The target is a DNA-binding helix-turn-helix protein from the Terrabacteria group.

Target sequence: MKTLKEVREAKGVKQLAVANYLGISRQTYAAYEQNQDQMSIEQARAVCKFLGCKVADIFLPQEVC

Starting antibody Fv, numbered sequentially along each chain: VH: QVQLVQSGAEVKKPGSSVKVSCKASGGSISDSRLSWVRQAPGQGLEWMGWINPVLGKTNYAQKFQGRVIITADESSNTAYMELNSLKSEDTAVYYCAKSFYEDESDSDDGDETLKVIWGQGTMVTVSS VL: DIVLTQTPLSLPVSLGDQASISCRSSQSLLNSDGNTMLHWYLQKPGQSPKLLIYKVSNRASGVPDRFSGSGSGTDFTLKISRVEAEDLGVYFCSQDDPDSRGTFGAGTKLELK

Here is the predicted structure of the unmutated complex.
Amino acid sequence: MKTLKEVREAKGVKQLAVANYLGISRQTYAAYEQNQDQMSIEQARAVCKFLGCKVADIFLPQEVC
Amino acid sequence: QVQLVQSGAEVKKPGSSVKVSCKASGGSISDSRLSWVRQAPGQGLEWMGWINPVLGKTNYAQKFQGRVIITADESSNTAYMELNSLKSEDTAVYYCAKSFYEDESDSDDGDETLKVIWGQGTMVTVSS
Amino acid sequence: DIVLTQTPLSLPVSLGDQASISCRSSQSLLNSDGNTMLHWYLQKPGQSPKLLIYKVSNRASGVPDRFSGSGSGTDFTLKISRVEAEDLGVYFCSQDDPDSRGTFGAGTKLELK
Repeated sequence: MKTLKEVREAKGVKQLAVANYLGISRQTYAAYEQNQDQMSIEQARAVCKFLGCKVADIFLPQEVC
Repeated sequence: QVQLVQSGAEVKKPGSSVKVSCKASGGSISDSRLSWVRQAPGQGLEWMGWINPVLGKTNYAQKFQGRVIITADESSNTAYMELNSLKSEDTAVYYCAKSFYEDESDSDDGDETLKVIWGQGTMVTVSS
Repeated sequence: DIVLTQTPLSLPVSLGDQASISCRSSQSLLNSDGNTMLHWYLQKPGQSPKLLIYKVSNRASGVPDRFSGSGSGTDFTLKISRVEAEDLGVYFCSQDDPDSRGTFGAGTKLELK
């Protein structure tokens, strides 16, 4: 499972571009990268659409053995 | 560079509705917030509302609440403003505008510059 | 909604004069991110507005350094150190916040004496 920050950086996308897309400040988006649980389901889907990735690849629940 | 092109001038009767379009080119309509602003002849600017196209979230000025509907269609790259129950006081030029921040440094902590791109305006005349 | 009050509404000047325009808000514009989303626009006849100053004091791209903005909380000022013919028009202050409704001041017409 990859973090939101890792996927964004791998795509070469700045935090500011995602912030503009979501209509929030860069500071707010940076806080979301530190704690992804703060994002709404709609925001998570939007960010994954913007980055071209799957929600499941970033927002997976804890692995179960 | 994003550009905004609005639909043509309209003449409407009181009590009718108008729907003004705002088509983006050189960028996506959903890359940032889009606002609608109007200006009656010889008067100041009046903010009507904004839309965040990707989330479908809108926020309308109290004056227009219940009369204005702002929408966006990603497939046509176009935003719309619909104003209902028109009165002569609604005669104005209607503008769409997109605002977004750019950072020309390599750092996420660099200086952010605000850019605002305006459409050319659409004259709506309401007369009996 | 937040009310922005501009003074004066009309400002007659001679070219080369200093000009100062006030914008006062009905409540503090400092948001929870520590930003103050107060902006200044110039509109010339027959044109769309153009951004001059954003977030109180930052000049937009291509705006000459004779324009400066200042203020905090509820009181804000736009200054032009030496008015040129191209500066004539109507100046608007505006406020917006990502989670709030935007507003404009009534405008200040900068015109020749």

Every structure and binding effect described here is computed, not measured.

## Light-chain Asp33Thr

Light-chain Asp33Thr comes out behind the starting design, our first reference, in the prediction. The aspartate, in CDR-L1, hydrogen-bonds to target Ser25, whereas threonine only grazes target Gln27. Losing that bond with little in return may explain the setback.

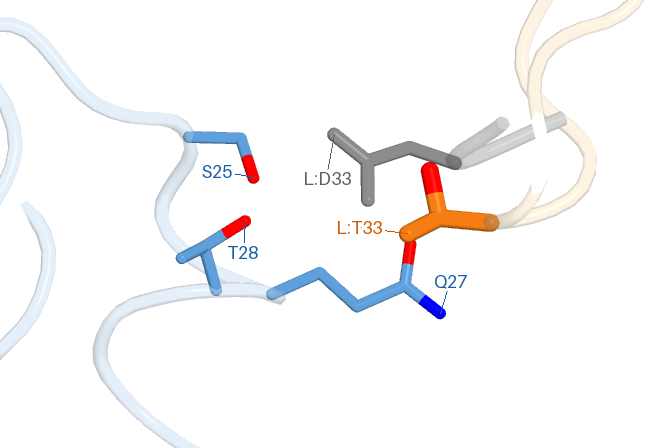
Light-chain Asp33Thr, with the old side chain in gray, the new one in orange, and target Ser25, Gln27 and Thr28 in blue. Each close-up shows one of several predicted models, with close polar atoms joined by dashes; a bond that most other predictions lack is treated as absent in the text.

## Heavy-chain Asp108Glu

The prediction puts heavy-chain Asp108Glu level with the reference. Either acid at this CDR-H3 position forms a salt bridge with target Arg8, rests against Gln15 and makes a backbone hydrogen bond to Arg26. Elsewhere, heavy-chain Leu55 loses touch with target Gln43. The longer side chain offers no evident advantage, and aspartate stays.

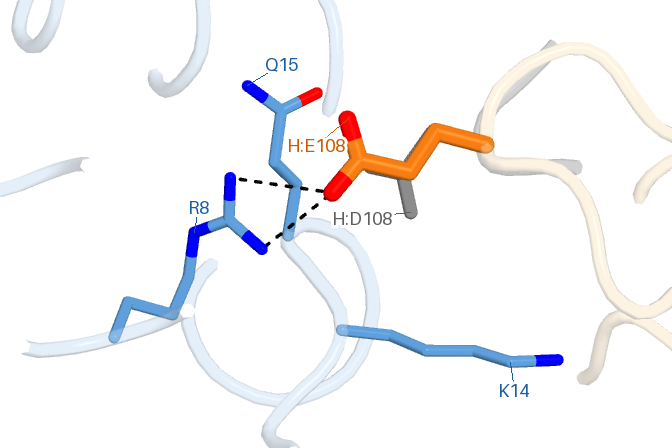
Heavy-chain Asp108Glu beside target Arg8, Lys14 and Gln15.

## Heavy-chain Val54Ala

With heavy-chain Val54Ala, the variant comes out far ahead in the prediction and becomes the reference. Valine, in CDR-H2, lies against target Tyr21 and Ala46, while alanine keeps only the Tyr21 contact.

A lost contact does not by itself explain a gain. One possibility is that branched valine crowds these helical target residues, and a lone methyl group lets the loop settle more comfortably.

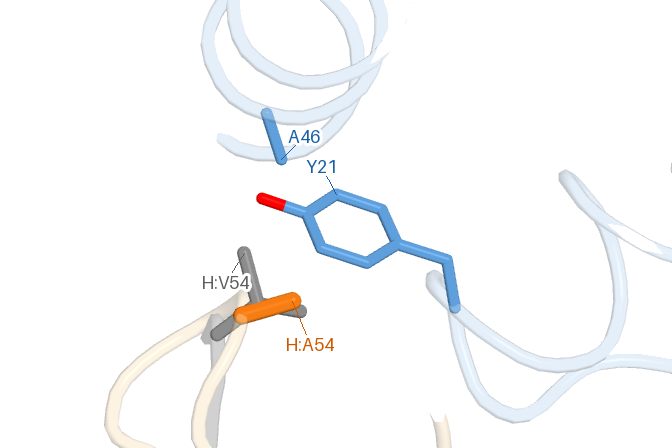
Heavy-chain Val54Ala with target Tyr21 and Ala46.

## Heavy-chain Asp108Glu alongside Ala54

Tried on the new reference, heavy-chain Asp108Glu again comes out about even and is not kept. In this model the aspartate has no stable target contact. Glutamate picks up the salt bridge to target Arg8, the contact with Gln15 and the backbone hydrogen bond to Arg26, but it also approaches target Glu9. Repulsion between the acids may offset what it gains.

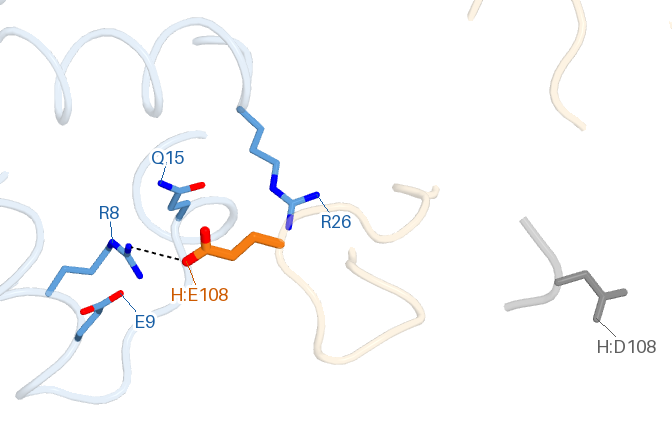
Heavy-chain Asp108Glu near target Arg8, Glu9, Gln15 and Arg26, with the old binder laid onto the new pose.

## Heavy-chain Ser30Arg

Heavy-chain Ser30Arg falls far behind the reference in the prediction. The small CDR-H1 serine just brushes target Tyr21, while arginine brings a positive charge close to target Lys49. Repulsion between like charges is the likely cost.

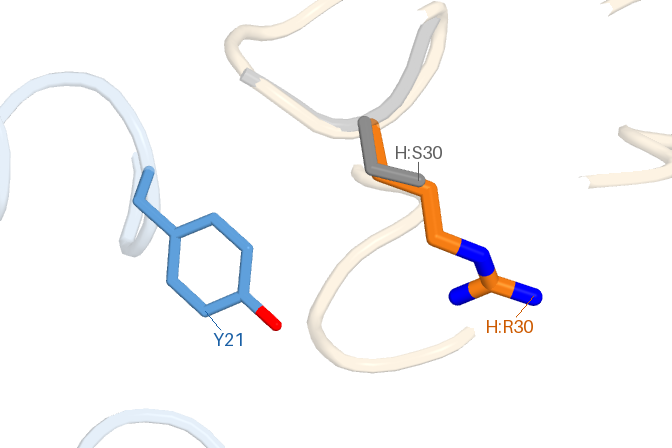
Heavy-chain Ser30Arg next to target Tyr21.

## Heavy-chain Phe100Ile

The replacement heavy-chain Phe100Ile leaves the prediction essentially unchanged, so the reference stands. Both side chains sit against target Asn20, suggesting that this CDR-H3 contact does not need an aromatic ring. Elsewhere, heavy-chain Ser32 gains contact with target Asn20, and heavy-chain Glu112 stops packing against target Arg26.

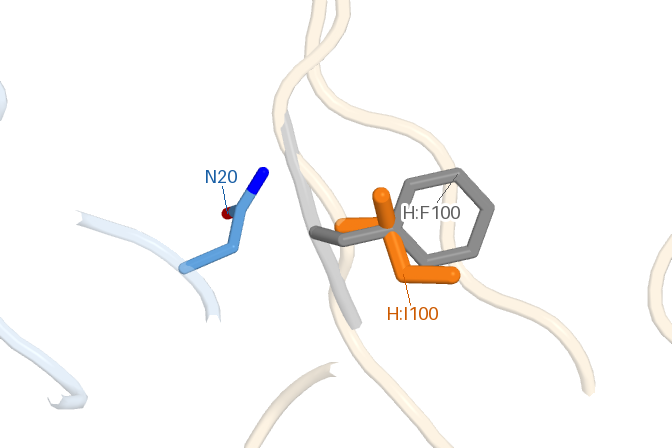
Heavy-chain Phe100Ile with target Asn20.

## Heavy-chain Ala54Tyr

The variant carrying heavy-chain Ala54Tyr comes out far behind in the prediction. Tyrosine keeps alanine's contact with target Tyr21 and extends to target Lys49, while heavy-chain Ser32 gains contact with target Asn20. Touching more of the target does not help here. Alanine has now outperformed both valine and tyrosine, which suggests a site with little room to spare.

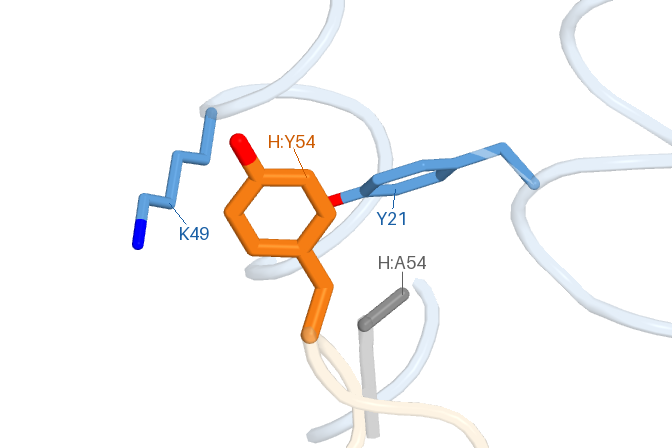
Heavy-chain Ala54Tyr beside target Tyr21 and Lys49.

## Heavy-chain Asp103Glu

Heavy-chain Asp103Glu comes out neither ahead nor behind in the prediction, and aspartate remains. In CDR-H3, a backbone hydrogen bond to target Lys14 gives way to a salt bridge with the same lysine. Surface charges already interact well with water, which may be why pairing them brings no clear benefit.

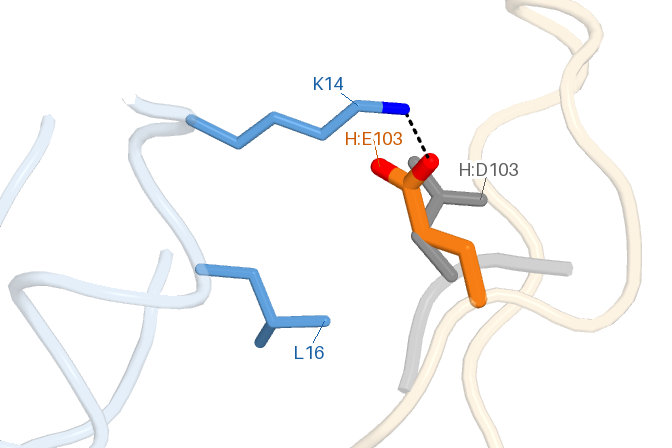
Heavy-chain Asp103Glu with target Lys14 and Leu16.

## Replacements in CDR-H1 and CDR-H3

The prediction places heavy-chain Ser30Asn + Ser32Gln + Phe100Val + Tyr101Phe far behind the reference. Heavy-chain Asn30 skims target Tyr21 as serine did. Heavy-chain Gln32 turns a marginal contact with target Asn20 into close packing and hydrogen bonding, including a bond between the backbones.

In CDR-H3, Val100 still meets target Asn20, and Phe101 preserves both the contact with target Leu16 and the backbone hydrogen bond to Asn20. These contacts do not explain the loss, and no single replacement can be blamed.

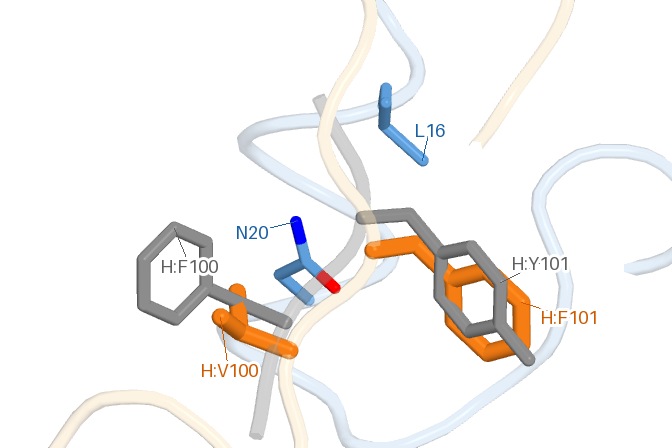
Heavy-chain Tyr101Phe + Phe100Val near target Leu16 and Asn20.

## Replacements in CDR-H1, CDR-H3 and CDR-L1

Heavy-chain Ser30Pro + Phe100Asn + Tyr101Ile, combined with light-chain Asp33Leu, comes out far behind in the prediction. In the reference, heavy-chain Ser30 grazes target Tyr21, heavy-chain Phe100 and Tyr101 cover target Asn20 and Leu16, and light-chain Asp33 hydrogen-bonds to target Ser25 and Thr28.

The variant cannot be placed reliably on the target, so its contacts are unknown. Altering three loops at once may remove too much support.

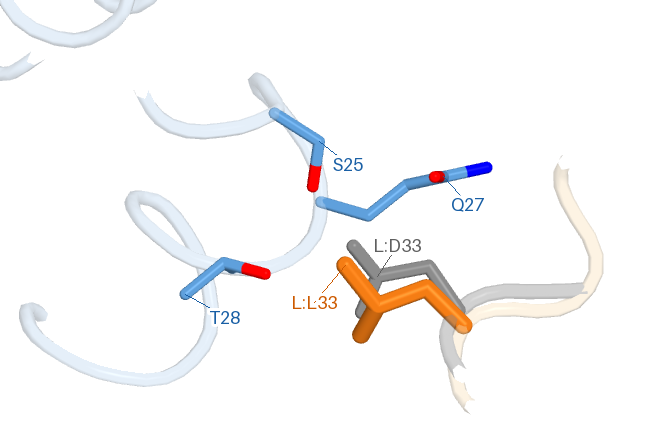
Light-chain Asp33Leu near target Ser25, Gln27 and Thr28, with the variant laid onto the earlier design's pose.

## Heavy-chain Asn52Val

Heavy-chain Asn52Val comes out ahead in the prediction and joins Ala54 in the reference. The CDR-H2 asparagine hydrogen-bonds to the backbone of target Leu22, whereas valine nestles against Leu22 and Gly23. A polar group must shed water to bond at an interface, so a compact nonpolar side chain may be the better bargain on this patch.

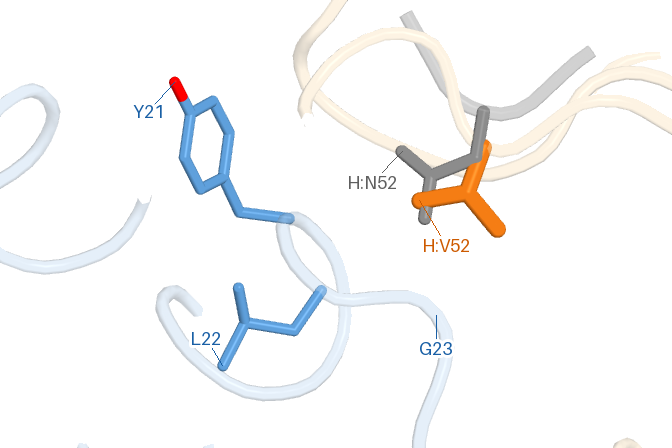
Heavy-chain Asn52Val with target Tyr21, Leu22 and Gly23.

## Heavy-chain Tyr101Trp

With heavy-chain Tyr101Trp, the prediction is roughly a tie, and the reference keeps tyrosine. Either ring leans on target Leu16, and the backbone hydrogen bond to target Asn20 persists. Heavy-chain Arg33 gains a hydrogen bond to the backbone of target Gly23, while heavy-chain Phe100 loses its contact with Asn20. The larger ring appears to be tolerated.

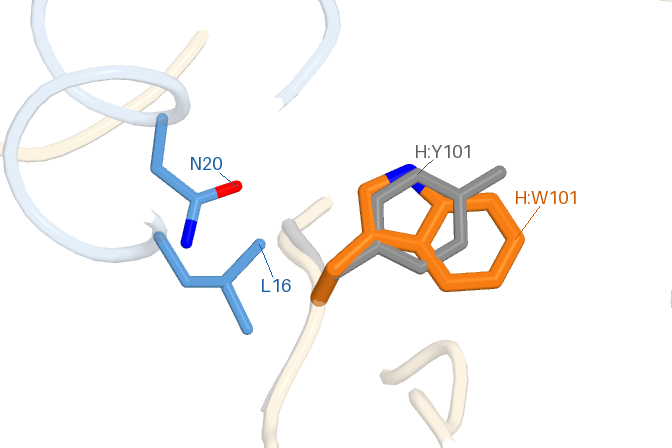
Heavy-chain Tyr101Trp beside target Leu16 and Asn20.

## Replacements in CDR-H1, CDR-H2 and CDR-L1

Together, heavy-chain Asp31Trp + Val52Asn + Ala54Val and light-chain Asp33Asn land far behind in the prediction. Heavy-chain Trp31 lies against target Tyr21 but lacks aspartate's backbone-to-backbone hydrogen bond with it. Heavy-chain Asn52 trades packing at target Leu22 and Gly23 for its original hydrogen bond, and heavy-chain Val54 still touches Tyr21. Light-chain Asn33 keeps the bond to target Thr28 but loses the one to Ser25.

At target Asn20, heavy-chain Ser32 gains a bond between backbones and heavy-chain Phe100 loses contact. Undoing two favorable replacements probably contributes to the drop, though the individual effects cannot be separated.

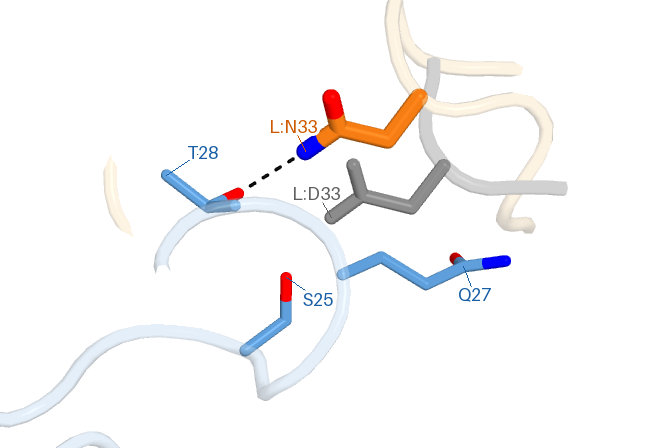
Light-chain Asp33Asn with target Ser25, Gln27 and Thr28.

## Heavy-chain Asp103Leu

Heavy-chain Asp103Leu comes out on a par with the reference in the prediction and is not adopted. The aspartate, which in this reference forms a salt bridge with target Lys14, yields to a leucine lying against Lys14 and Leu16. Heavy-chain Asp106 and Gly110 gain backbone hydrogen bonds to target Lys14 and Arg26, respectively. The new packing and bonding seem to make up for the lost charge pair.

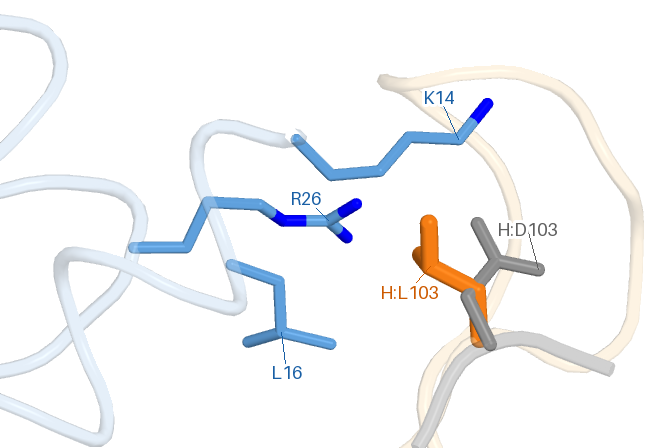
Heavy-chain Asp103Leu near target Lys14, Leu16 and Arg26.

## Replacements in CDR-H2 and CDR-H3

With heavy-chain Ala54Asn + Leu55Tyr + Phe100Met + Tyr101Asp, the variant comes out far behind the reference in the prediction. Heavy-chain Asn54 keeps alanine's contact with target Tyr21 and adds a hydrogen bond to its backbone. At heavy-chain 55, leucine rests on target Glu42 and Gln43, whereas tyrosine meets Glu42 and Ala46. Nearby, heavy-chain Val52 loses touch with target Gly23.

In CDR-H3, Met100 and Asp101 preserve the earlier contacts with target Asn20 and Leu16. Larger side chains may crowd CDR-H2, and a charge against nonpolar target Leu16 may be costly, but this variant cannot tell those effects apart.

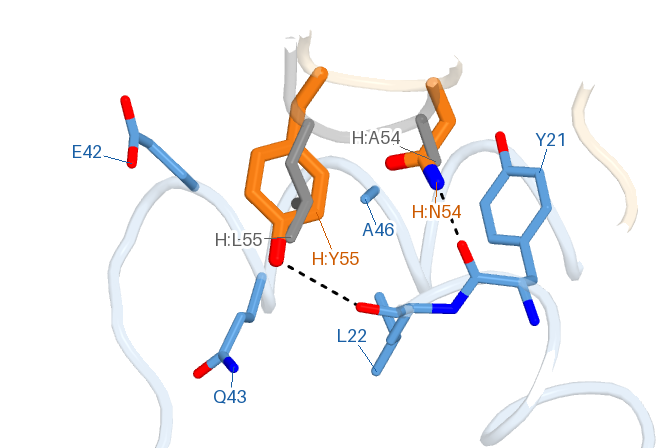
Heavy-chain Leu55Tyr + Ala54Asn near target Tyr21, Leu22, Glu42, Gln43 and Ala46.

## Replacements in CDR-H1, CDR-H3 and CDR-L3

The prediction puts heavy-chain Arg33Lys + Tyr101Trp + Asp103Leu with light-chain Pro98Tyr ahead, and all four replacements enter the reference. Heavy-chain Lys33, like arginine, only brushes target Asn20. Heavy-chain Trp101 retains tyrosine's contacts with target Leu16 and Asn20, and heavy-chain Leu103 again swaps a salt bridge for packing against target Lys14 and Leu16. The backbone bonds from heavy-chain Asp106 and Gly110 reappear, and heavy-chain Phe100 loses contact with Asn20.

In CDR-L3, proline scarcely reaches target Gly23, but tyrosine spreads across target Ile24 and Ser25. That added surface is a plausible contributor, since Tyr101Trp and Asp103Leu are each neutral alone. No variant isolates it, however, so the credit belongs to the combination.

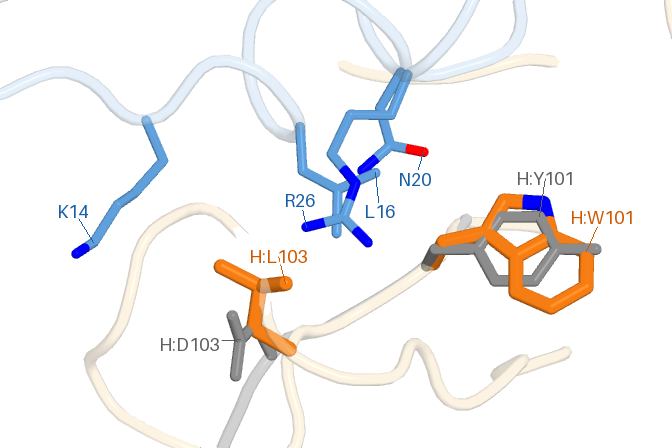
Heavy-chain Tyr101Trp + Asp103Leu with target Lys14, Leu16, Asn20 and Arg26.

## Light-chain Asp33Lys

Light-chain Asp33Lys comes out about level in the prediction, leaving the reference as it is. Lysine gives up the hydrogen bond to target Ser25 but stays snug against target Gln27. In this background, neither that bond nor the negative charge appears essential. Lysine's long side chain may supply contact that threonine could not, although the two are tested on different references.

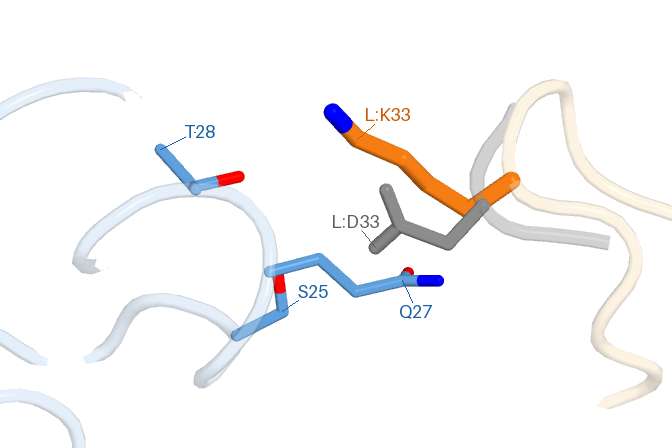
Light-chain Asp33Lys beside target Ser25, Gln27 and Thr28.

## Replacements in CDR-H3, CDR-L1 and CDR-L3

A variant combining heavy-chain Leu103Phe + Gly110Ser with light-chain Asp33Leu + Tyr98Asn comes out far behind in the prediction. It also adopts a different pose. Heavy-chain residue 103 moves from target Lys14 and Leu16 to Ile24 and Ser25. Heavy-chain Ser110 loses glycine's backbone bond to target Arg26 and finds no lasting partner.

Light-chain residue 33 leaves target Ser25 and Gln27 for Glu42, Gln43 and Ala46. Light-chain residue 98 leaves target Ile24 and Ser25 to touch Tyr21 and hydrogen-bond to its backbone. These shifts suggest that the replacements collectively disfavor the earlier arrangement, without revealing which matters most.

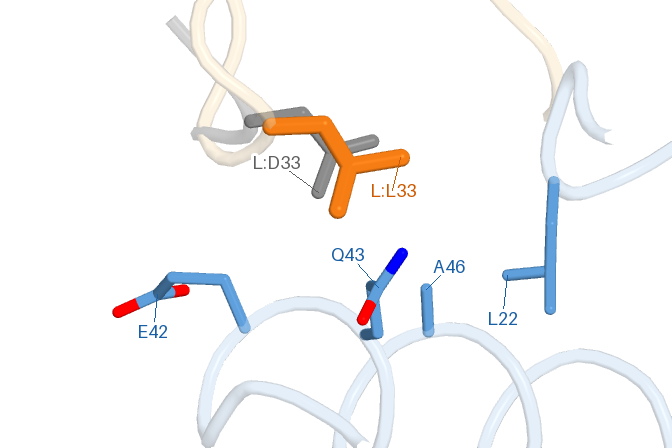
Light-chain Asp33Leu near target Leu22, Glu42, Gln43 and Ala46, with the old binder laid onto the new pose.

## What the predictions favor

The best design carries heavy-chain Arg33Lys + Asn52Val + Val54Ala + Tyr101Trp + Asp103Leu and light-chain Pro98Tyr. It comes out far ahead of the start in the prediction, with a confidently modelled interface.

Final sequence: VH: QVQLVQSGAEVKKPGSSVKVSCKASGGSISDSKLSWVRQAPGQGLEWMGWIVPALGKTNYAQKFQGRVIITADESSNTAYMELNSLKSEDTAVYYCAKSFWELESDSDDGDETLKVIWGQGTMVTVSS VL: DIVLTQTPLSLPVSLGDQASISCRSSQSLLNSDGNTMLHWYLQKPGQSPKLLIYKVSNRASGVPDRFSGSGSGTDFTLKISRVEAEDLGVYFCSQDDYDSRGTFGAGTKLELK

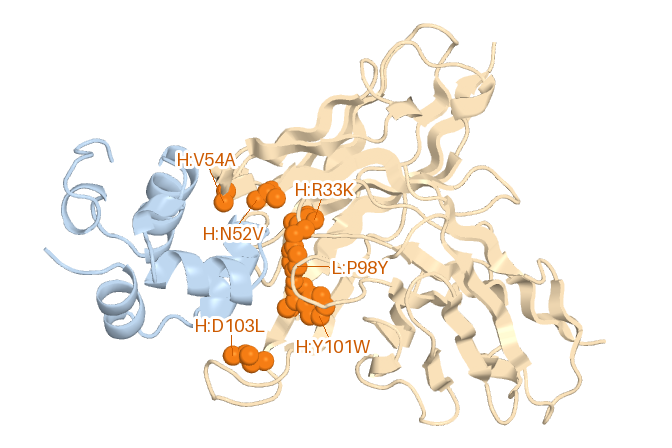
The whole final complex, with the target in pale blue, the binder in pale orange and side chains that differ from the start as orange spheres.

The clearest predicted preference is for compact nonpolar side chains in CDR-H2: alanine at heavy-chain 54 against target Tyr21, and valine at heavy-chain 52 against target Leu22 and Gly23. Each helps as a single replacement. Around them, heavy-chain Leu55 meets target Leu22, Glu42 and Gln43, heavy-chain Asp31 bonds backbone to backbone with target Tyr21, and heavy-chain framework residue Glu74 pairs with target Lys49.

In CDR-H3, the favored design covers target Leu16 with an aromatic residue at heavy-chain 101 and leucine at 103, where an acid does about as well. Heavy-chain Asp108 and Glu112 pair with target Arg8 and Arg26, and backbone hydrogen bonds tie the loop to target Lys14, Asn20 and Arg26. Light-chain Tyr98 covers target Ile24 and Ser25, while light-chain 33 accepts aspartate or lysine beside target Gln27.

The predictions argue against bulk at heavy-chain 54, arginine at heavy-chain 30 near target Lys49, and, at least in the starting design, threonine at light-chain 33. Overall, they favor a close, uncrowded fit around target Tyr21, nonpolar cover for Leu16, and acidic partners for Arg8, Arg26 and Lys49.